# Changing a minibinder against a RES domain-containing protein

The starting design was a 68-residue minibinder that lay against a RES domain-containing protein from the Bacteroidota/Chlorobiota group, using two helices, a loop and a strand. All structures and binding outcomes here are computer predictions, and none was measured.

Target: MKRARRNTGASLVFGLLIERMTVYRLTKAAYADTAFRGSRGRGRWHEQGIPMVYAADQPATALLETLVHTGRADLVATDYVLFRIKLDEDAHVLTVPDESLPSNWQAWPWPASTQQIGTFWHEQHRSVALSVPSAVVPMQRNMLLNIQHPQFTALTIDGPTPSPVDTRLATDSPSL

Starting binder: QRVTIDLTGMSPDLQQFIDELILQPELPARRNGDRLELTEELARELFEQVEEYYPAESAELRRRRRRR

Backbone model:
């Protein structure tokens, strides 16, 4: 019995990204000191107990994901900070290509299929980062970061940088 | 069914946990100040996860649930 290699389904879903990239994490200023602690709750791409950090491929993606879950008054009243995380060519980055996505990947409750992909990737330490699609901004990608991966402490992380939200994003005036 | 949960005075660690949790689902969960608005199904999920890591605050959070 062995286990060295037998989770062939998970191996078939990953591609390799060979490029330098910067990814972004937007968070409330109150959370700046704990922005990279990793939440152990379960989510779309991981089962409970897996400390995962989510970042976005662009600052605008991170902001849009925040906006869909934040009331306008709270958005204006809250101070946000931005972190920039640099993934150089030594940071192995994998992706889940669109053609490998389970057909139900956007479902709620979160499907076991996507949770198993991210959990296997994380537990096997397959890379420091995994690119996954964003259900909020479908033309954009989120980046999962494995804070327990050996390469994580070697990443360059710049910030926190104040990132005020323009008050016009909080306006719902029907001045049209 | 929709519910609201009042987060006033809950610990910063729990507040961060909740904020990070709701960002992952593309479902109707929204935070308006100290009030969390979500479906009953998502609320049950939230309580289950909070109980695992914040058992001391979980009972109080459940008492703060209101149906809408």
């Amino acid at each position: 019995m062995k286990r060295a290699r037998r989770n062939t389904g998970a191996s078939l879903v990953f591609g390799l990204l060979i490029e330098r990239m910067t990814v972004y994490r937007l968070t409330k200023a109150a959370y700046a000191d704990t922005a990279f602690r990793g939440s152990r709750g379960r989510g779309r791409w991981h089962e409970q107990g897996i400390p995962m950090v989510y970042a976005a491929d662009q600052p605008a993606t991170a902001l849009l994901e925040t906006l869909v879950h934040t009331g306008r008054a709270d958005l204006v009243a809250t101070d946000y900070v931005l972190f920039r995380i640099k993934l150089d060519e030594d940071a192995h980055v994998l992706t889940v290509p669109d053609e490998s996505l389970p057909s139900n990947w956007q479902a709620w409750p979160w499907p076991a299929s996507t949770q198993q992909i991210g959990t296997f990737w994380h537990e096997q330490h397959r890379s420091v980062a995994l690119s996954v699609p964003s259900a909020v901004v479908p033309m954009q990608r989120n980046m999962l970061l494995n804070i327990q991966h050996p390469q994580f402490t070697a990443l360059t992380i710049d910030g926190p940088t104040p990132s005020p939200v323009d008050t016009r994003l909080a306006t719902d005036s029907p001045s049209l | 069914q929709r519910v609201t949960i009042d987060l006033t005075g809950m610990s910063p660690d729990l507040q961060q946990f909740i904020d990070e949790l709701i960002l992952q689902p593309e479902l109707p969960a929204r935070r308006n100040g100290d009030r969390l608005e979500l479906t009953e199904e998502l609320a049950r999920e939230l309580f289950e996860q909070v109980e695992e890591y914040y058992p001391a605050e979980s009972a109080e959070l459940r008492r703060r649930r209101r149906r809408r």

The binder's first helix ran along a basic surface. Its D13, D19 and E20 formed salt bridges with target R37, K28 and R25, respectively, while Q16 hydrogen-bonded to target T34 and Q24 to target H46. The following loop passed target R44 and W108, and the second strand paired its backbone with target H69 and G71. The second helix met the target loop carrying R40, R42 and Q48.

Each trial was compared with the parent sequence, meaning the best design so far, and its changes were kept only if the prediction improved.

## Trial 1: P25S + E26T

P25S + E26T, where the first helix turned into the loop, was predicted to bind better and became the parent sequence. T26 replaced the salt bridge to target R44 with a hydrogen bond and gave up packing against target A135 and V136. S25, like the proline, only grazed the target, while binder E45 gained contact with target W110. Removing proline may have let the helix end settle, but neither change was tested alone.

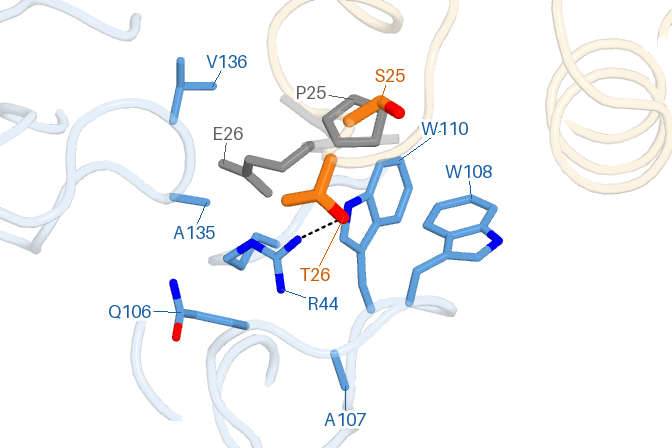
P25S + E26T, with old side chains in gray, new ones in orange and target residues, including R44, W108 and W110, in blue. The close-ups each come from a single predicted structure, whose polar contacts are dashed; the description keeps to bonds found in a majority of the models.

## Trial 2: E20Y

With E20Y in the first helix, the design was predicted to bind far worse. The glutamate had bridged target R25 and R37, and the variant could not be placed reliably on the target. Lost charge, added bulk or both probably made tyrosine a poor fit between the arginines.

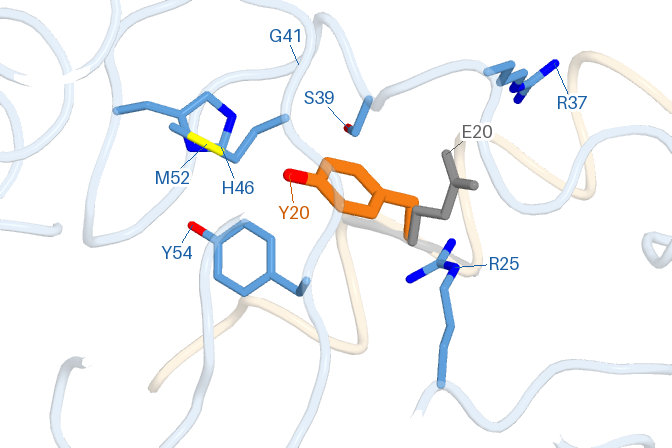
E20Y laid onto the earlier design's pose, near target R25, R37 and S39.

## Trial 3: Q15M + Q16I

The first-helix pair Q15M + Q16I was predicted to bind far worse. Q16 had hydrogen-bonded to both the side chain and backbone of target T34, whereas I16 only packed against target Y31. Position 15 lost its backbone bond to that tyrosine, and binder E20 lost its bridge to target R37. Isoleucine's inability to replace the amide's hydrogen bonds is a plausible contributor.

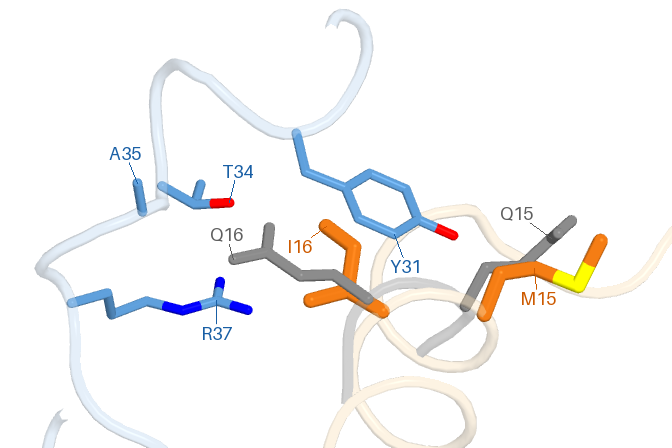
Q15M + Q16I beside target Y31, T34 and R37.

## Trial 4: Q16M + E45Y

Q16M + E45Y changed both helices and gave far worse predicted binding. M16 rested against target Y31 and T34 but made no hydrogen bonds. Y45 kept contact with target W108 and W110, while the salt bridge to target R42 became simple packing. Both sites traded polar bonds for less specific contact, and either could have been costly.

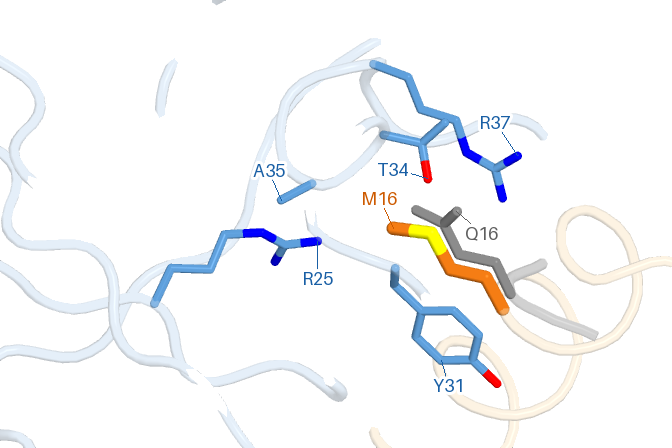
Q16M beside target Y31, T34 and R37.

## Trial 5: D19Y + Y53H

Binding was predicted to be far worse for D19Y + Y53H. In the parent sequence, D19 on the first helix had bonded to target K28 and Y31, and Y53 on the second to the backbone of target R40 and G49. The variant had no reliable placement, so the damage could not be traced to either site.

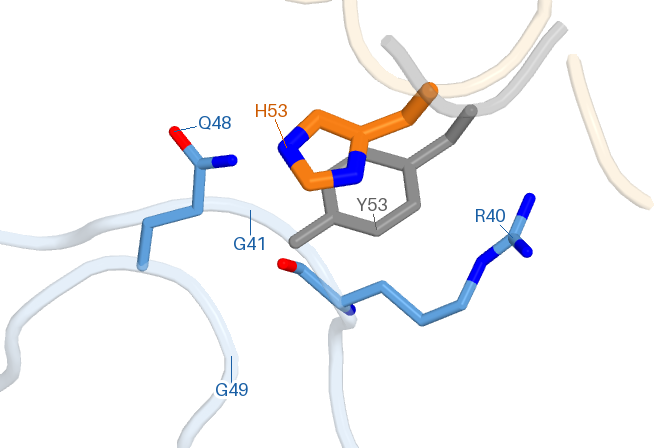
Y53H near target R40, Q48 and G49.

## Trial 6: Q49E

Q49E, in the second helix, was predicted to bind better and was carried forward. Glutamate kept the hydrogen bond to the backbone of target R42, adding a salt bridge to that arginine and a hydrogen bond to target Q48. Binder E48 lost its own bridge to the arginine, but binder Q24 gained bonds to the backbone of target G41 and R44. A negative charge on a side chain of nearly unchanged shape appeared to suit this basic loop.

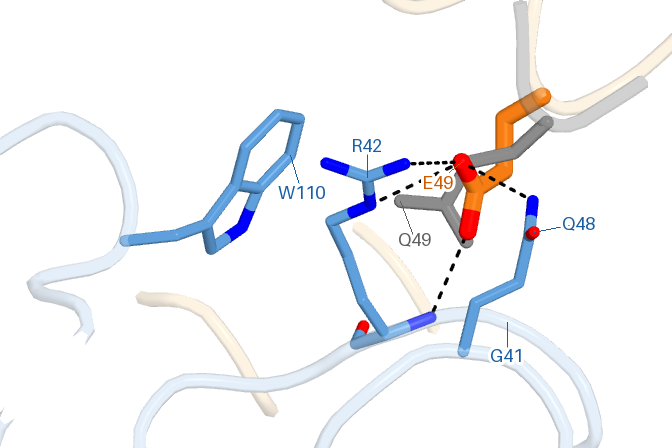
Q49E beside target G41, R42 and Q48.

## Trial 7: L27M + L42Y

L27M + L42Y gave better predicted binding, and both changes joined the parent sequence. Each leucine had touched target W108. Now M27 in the loop kept its contacts with target H69 and W110, Y42 in the second helix lay against target P109, and binder T26 picked up target W108. Aromatic rings often stack well on proline, and methionine is flexible, so either could have improved the fit.

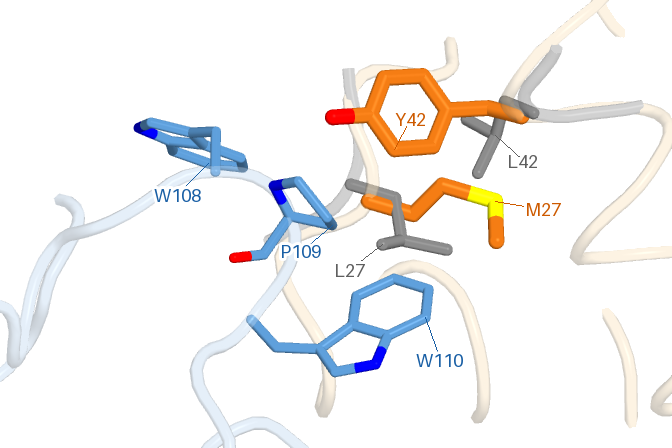
L27M + L42Y by target W108, P109 and W110.

## Trial 8: S25A + E49D

The S25A + E49D variant was predicted to bind far worse. At the end of the first helix, A25 kept contact with target W110 but left target G43. In the second helix, D49 retained the polar bonds to target R42 and Q48, though binder L21 and Q24 lost contacts with that arginine. The shorter aspartate may have shifted the target loop, but the contacts do not readily explain so large a drop.

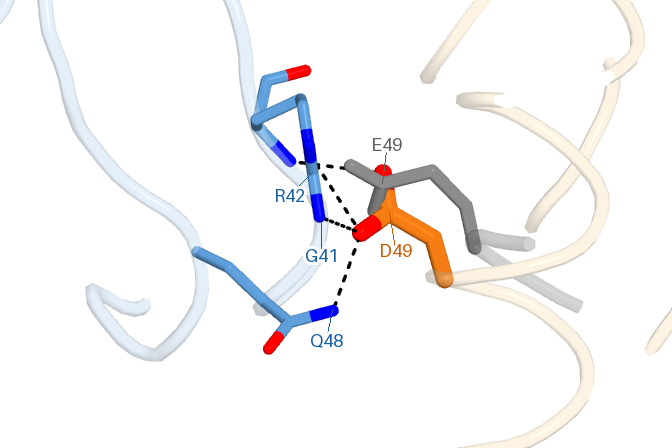
E49D beside target G41, R42 and Q48.

## Trial 9: Q15W + M27K

Far worse binding was predicted for Q15W + M27K. W15 preserved the first helix's backbone bond to target Y31. In the loop, K27 moved from target W110 to W108 and lost the backbone bond to target H69. A charged residue may suit this aromatic patch less than leucine or methionine, although the bulky new tryptophan could also have contributed.

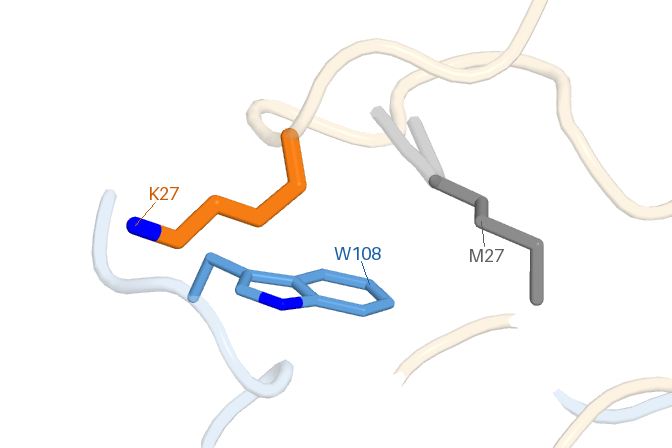
M27K near target W108, with the old binder laid onto the new pose.

## Trial 10: Q16L + E45Y

Combining Q16L + E45Y left the design predicted to bind far worse. L16 kept only its packing against target Y31, losing every hydrogen bond. Y45 touched target R42, W108 and W110, where glutamate had touched just the last. Every hydrophobic replacement at binder position 16 lost the bonds to target T34, suggesting a shared cause, though each came with a second change.

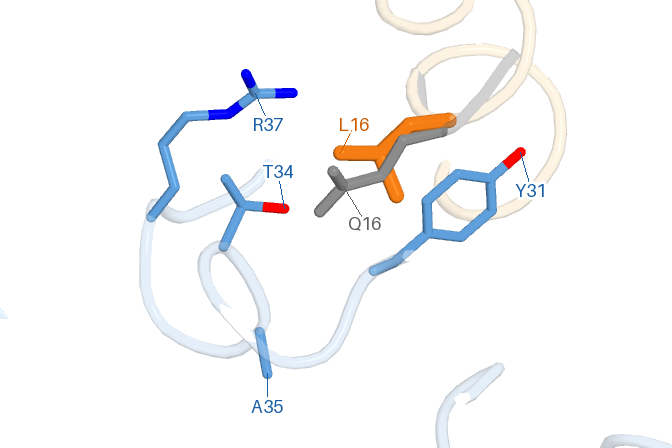
Q16L beside target Y31, T34 and R37.

## Trial 11: L21R + E49Q

L21R + E49Q was predicted to bind worse. R21 in the first helix found hydrogen bonds to target S39 and the R42 backbone, while binder Q24 lost its bonds to target G41 and R42, perhaps through competition. Restoring Q49 removed the salt bridge to target R42 and the bond to target Q48, undoing contacts gained in trial 6.

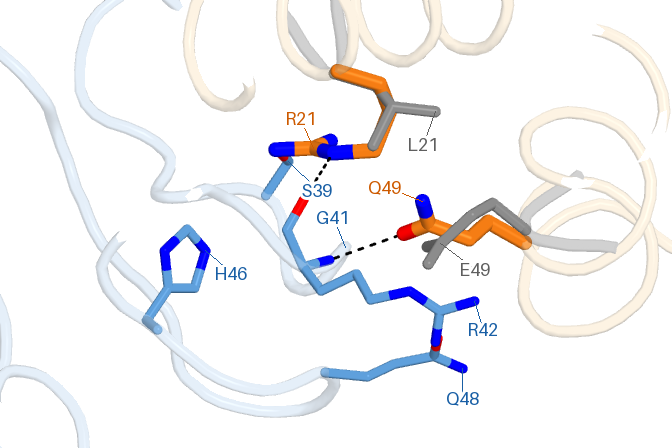
L21R + E49Q near target S39, R42 and Q48.

## Trial 12: Y53K + Y54D

At the end of the binder's second helix, Y53K + Y54D made predicted binding worse. Y53 had packed against target R40 and Q48 and bonded to the nearby backbone, whereas K53 found no lasting contact. Binder Y54 had merely brushed target R37, and D54 did not engage it. Losing Y53 therefore seemed the likelier cost.

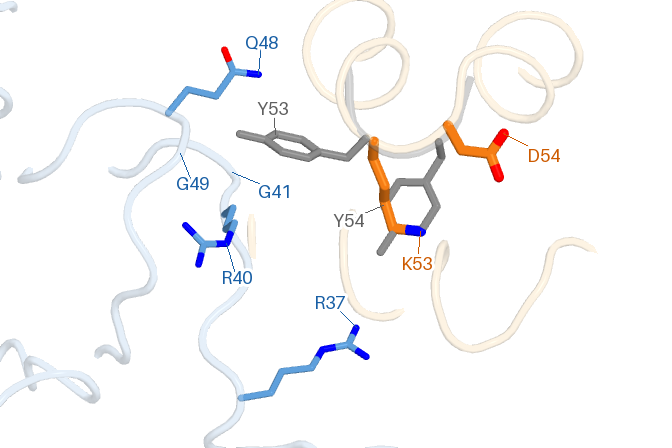
Y53K + Y54D near target R37, R40, Q48 and G49.

## Trial 13: E20A + Q24R

The prediction for E20A + Q24R, both in the first helix, was worse binding. A20 lost the salt bridges to target R25 and R37. R24 kept most of the glutamine's contacts and added a bond to the backbone of target S39. This pointed to the missing carboxylate, without showing that the arginine was harmless.

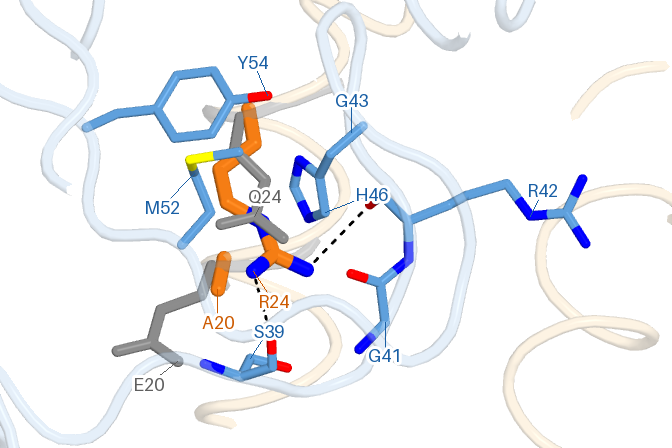
E20A + Q24R near target S39, G41, H46 and Y54.

## Trial 14: E20K + L21V

With E20K + L21V, the binder was predicted to bind far worse. K20 bonded to the backbone of target T34 but put a positive charge beside target R25, probably turning attraction into repulsion. The shorter V21 scarcely reached target G41 and R42, against which leucine had packed. Earlier in the same helix, binder D13, Q15 and Q16 also lost polar contacts.

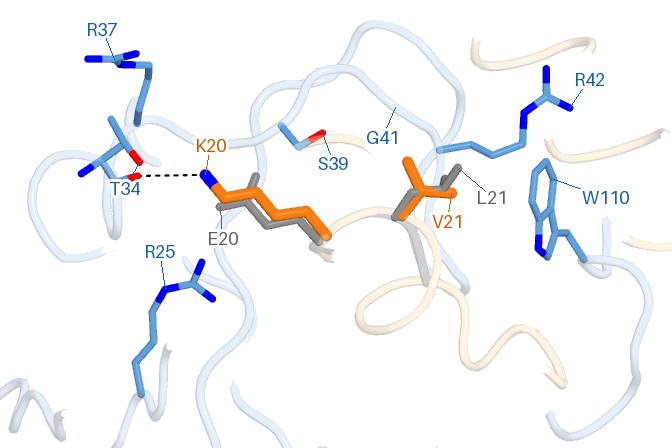
E20K + L21V near target R25, T34, R37 and R42.

## Trial 15: E20V + T26I

E20V + T26I was predicted to bind far worse than the parent sequence. V20 still touched target S39 but could form neither salt bridge. In the loop, I26 lost the hydrogen bond to target R44 and only skimmed target W108. Isoleucine shares threonine's branching but lacks its hydroxyl, so lost polar bonds at both sites may have added up.

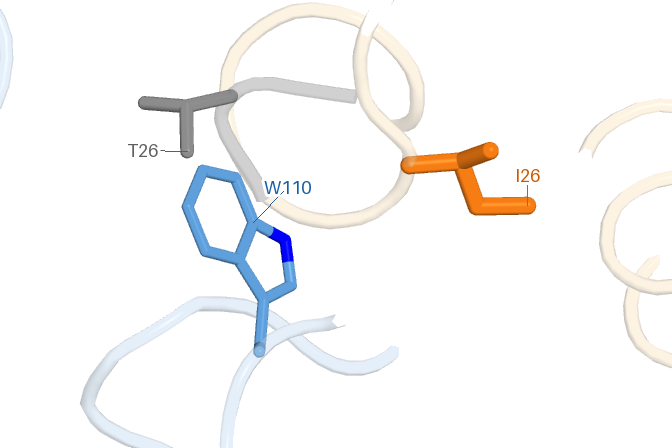
T26I near target W110, with the old binder laid onto the new pose.

## Trial 16: R31L + E49Y

Predicted binding was far worse after R31L + E49Y. L31 maintained the strand's backbone pairing and removed a like charge near target K28, but it gave up a salt bridge to target D74. Y49 lay against target R42 and W108 with none of the glutamate's polar bonds. Any relief from repulsion was apparently outweighed by these losses.

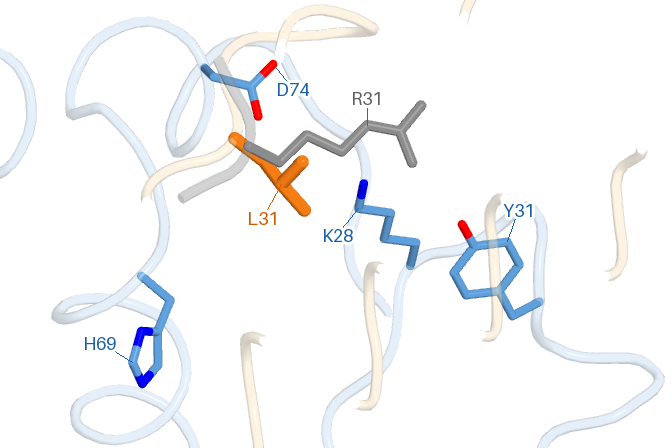
R31L near target K28, H69 and D74.

## Trial 17: Q24L + Y53F

Q24L + Y53F, one change in each helix, was predicted to bind worse. L24 still packed against target H46 and Y54, and F53 against target R40 and Q48. However, both lost their side-chain hydrogen bonds to the target backbone. This suggested that packing alone was insufficient at one or both positions.

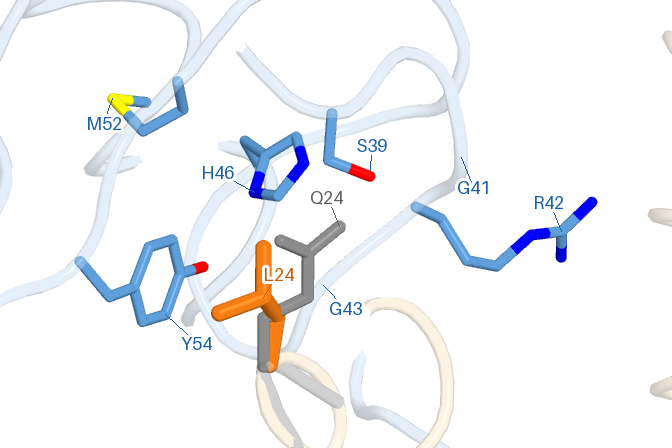
Q24L beside target G41, R42, H46 and Y54.

## Trial 18: L23F + M27F

The L23F + M27F design was predicted to bind far worse. In the first helix, F23 met target T66 and H69 instead of E65. F27 in the loop stayed on target W110 but lost its backbone bond to target H69, and binder E20 lost its bridge to target R25. The larger, stiffer side chains may have displaced the helix.

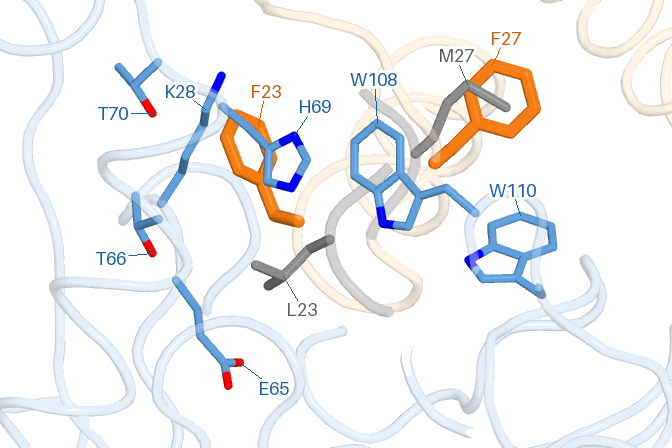
L23F + M27F near target E65, T66, H69 and W110.

## The best design

The best design came from trial 7 and carried P25S + E26T + L27M + L42Y + Q49E. It was predicted to bind far better than the starting design, with a confidently modelled interface.

Final binder: QRVTIDLTGMSPDLQQFIDELILQSTMPARRNGDRLELTEEYARELFEEVEEYYPAESAELRRRRRRR

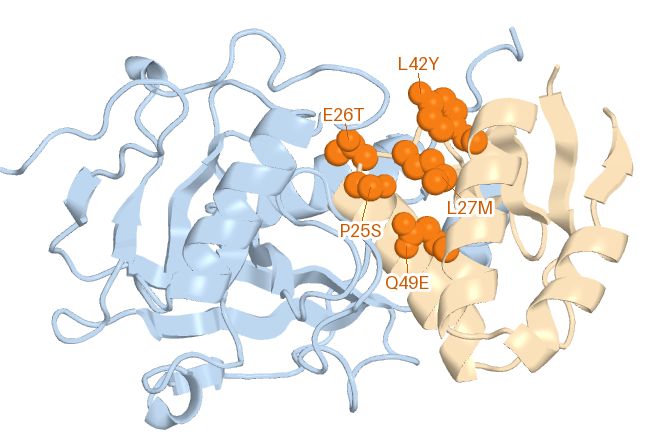
The final complex, with the target pale blue, the binder pale orange and side chains that differ from the start as orange spheres.

## What this target wants from a binder

The predictions favor acidic side chains facing the target's arginines. The clearest evidence, from single changes, supported binder E20 between target R25 and R37, and binder E49 at target R42. Paired changes suggested keeping hydrogen-bonding groups on the binder too: Q16 for target T34, Q24 for the backbone of target G41 and R42, and Y53 for that of target R40 and G49. The best design also retained D19 against target K28, and R31 against target D74 alongside the strand pairing.

Around target W108, P109 and W110, the predictions favor small polar residues at binder positions 25 and 26, methionine at 27 and tyrosine at 42, although these gains came only in pairs. They argue against removing or reversing the charge at binder position 20, trading hydrogen bonds for hydrophobic contact, and placing aromatic rings at binder positions 23 and 27 together.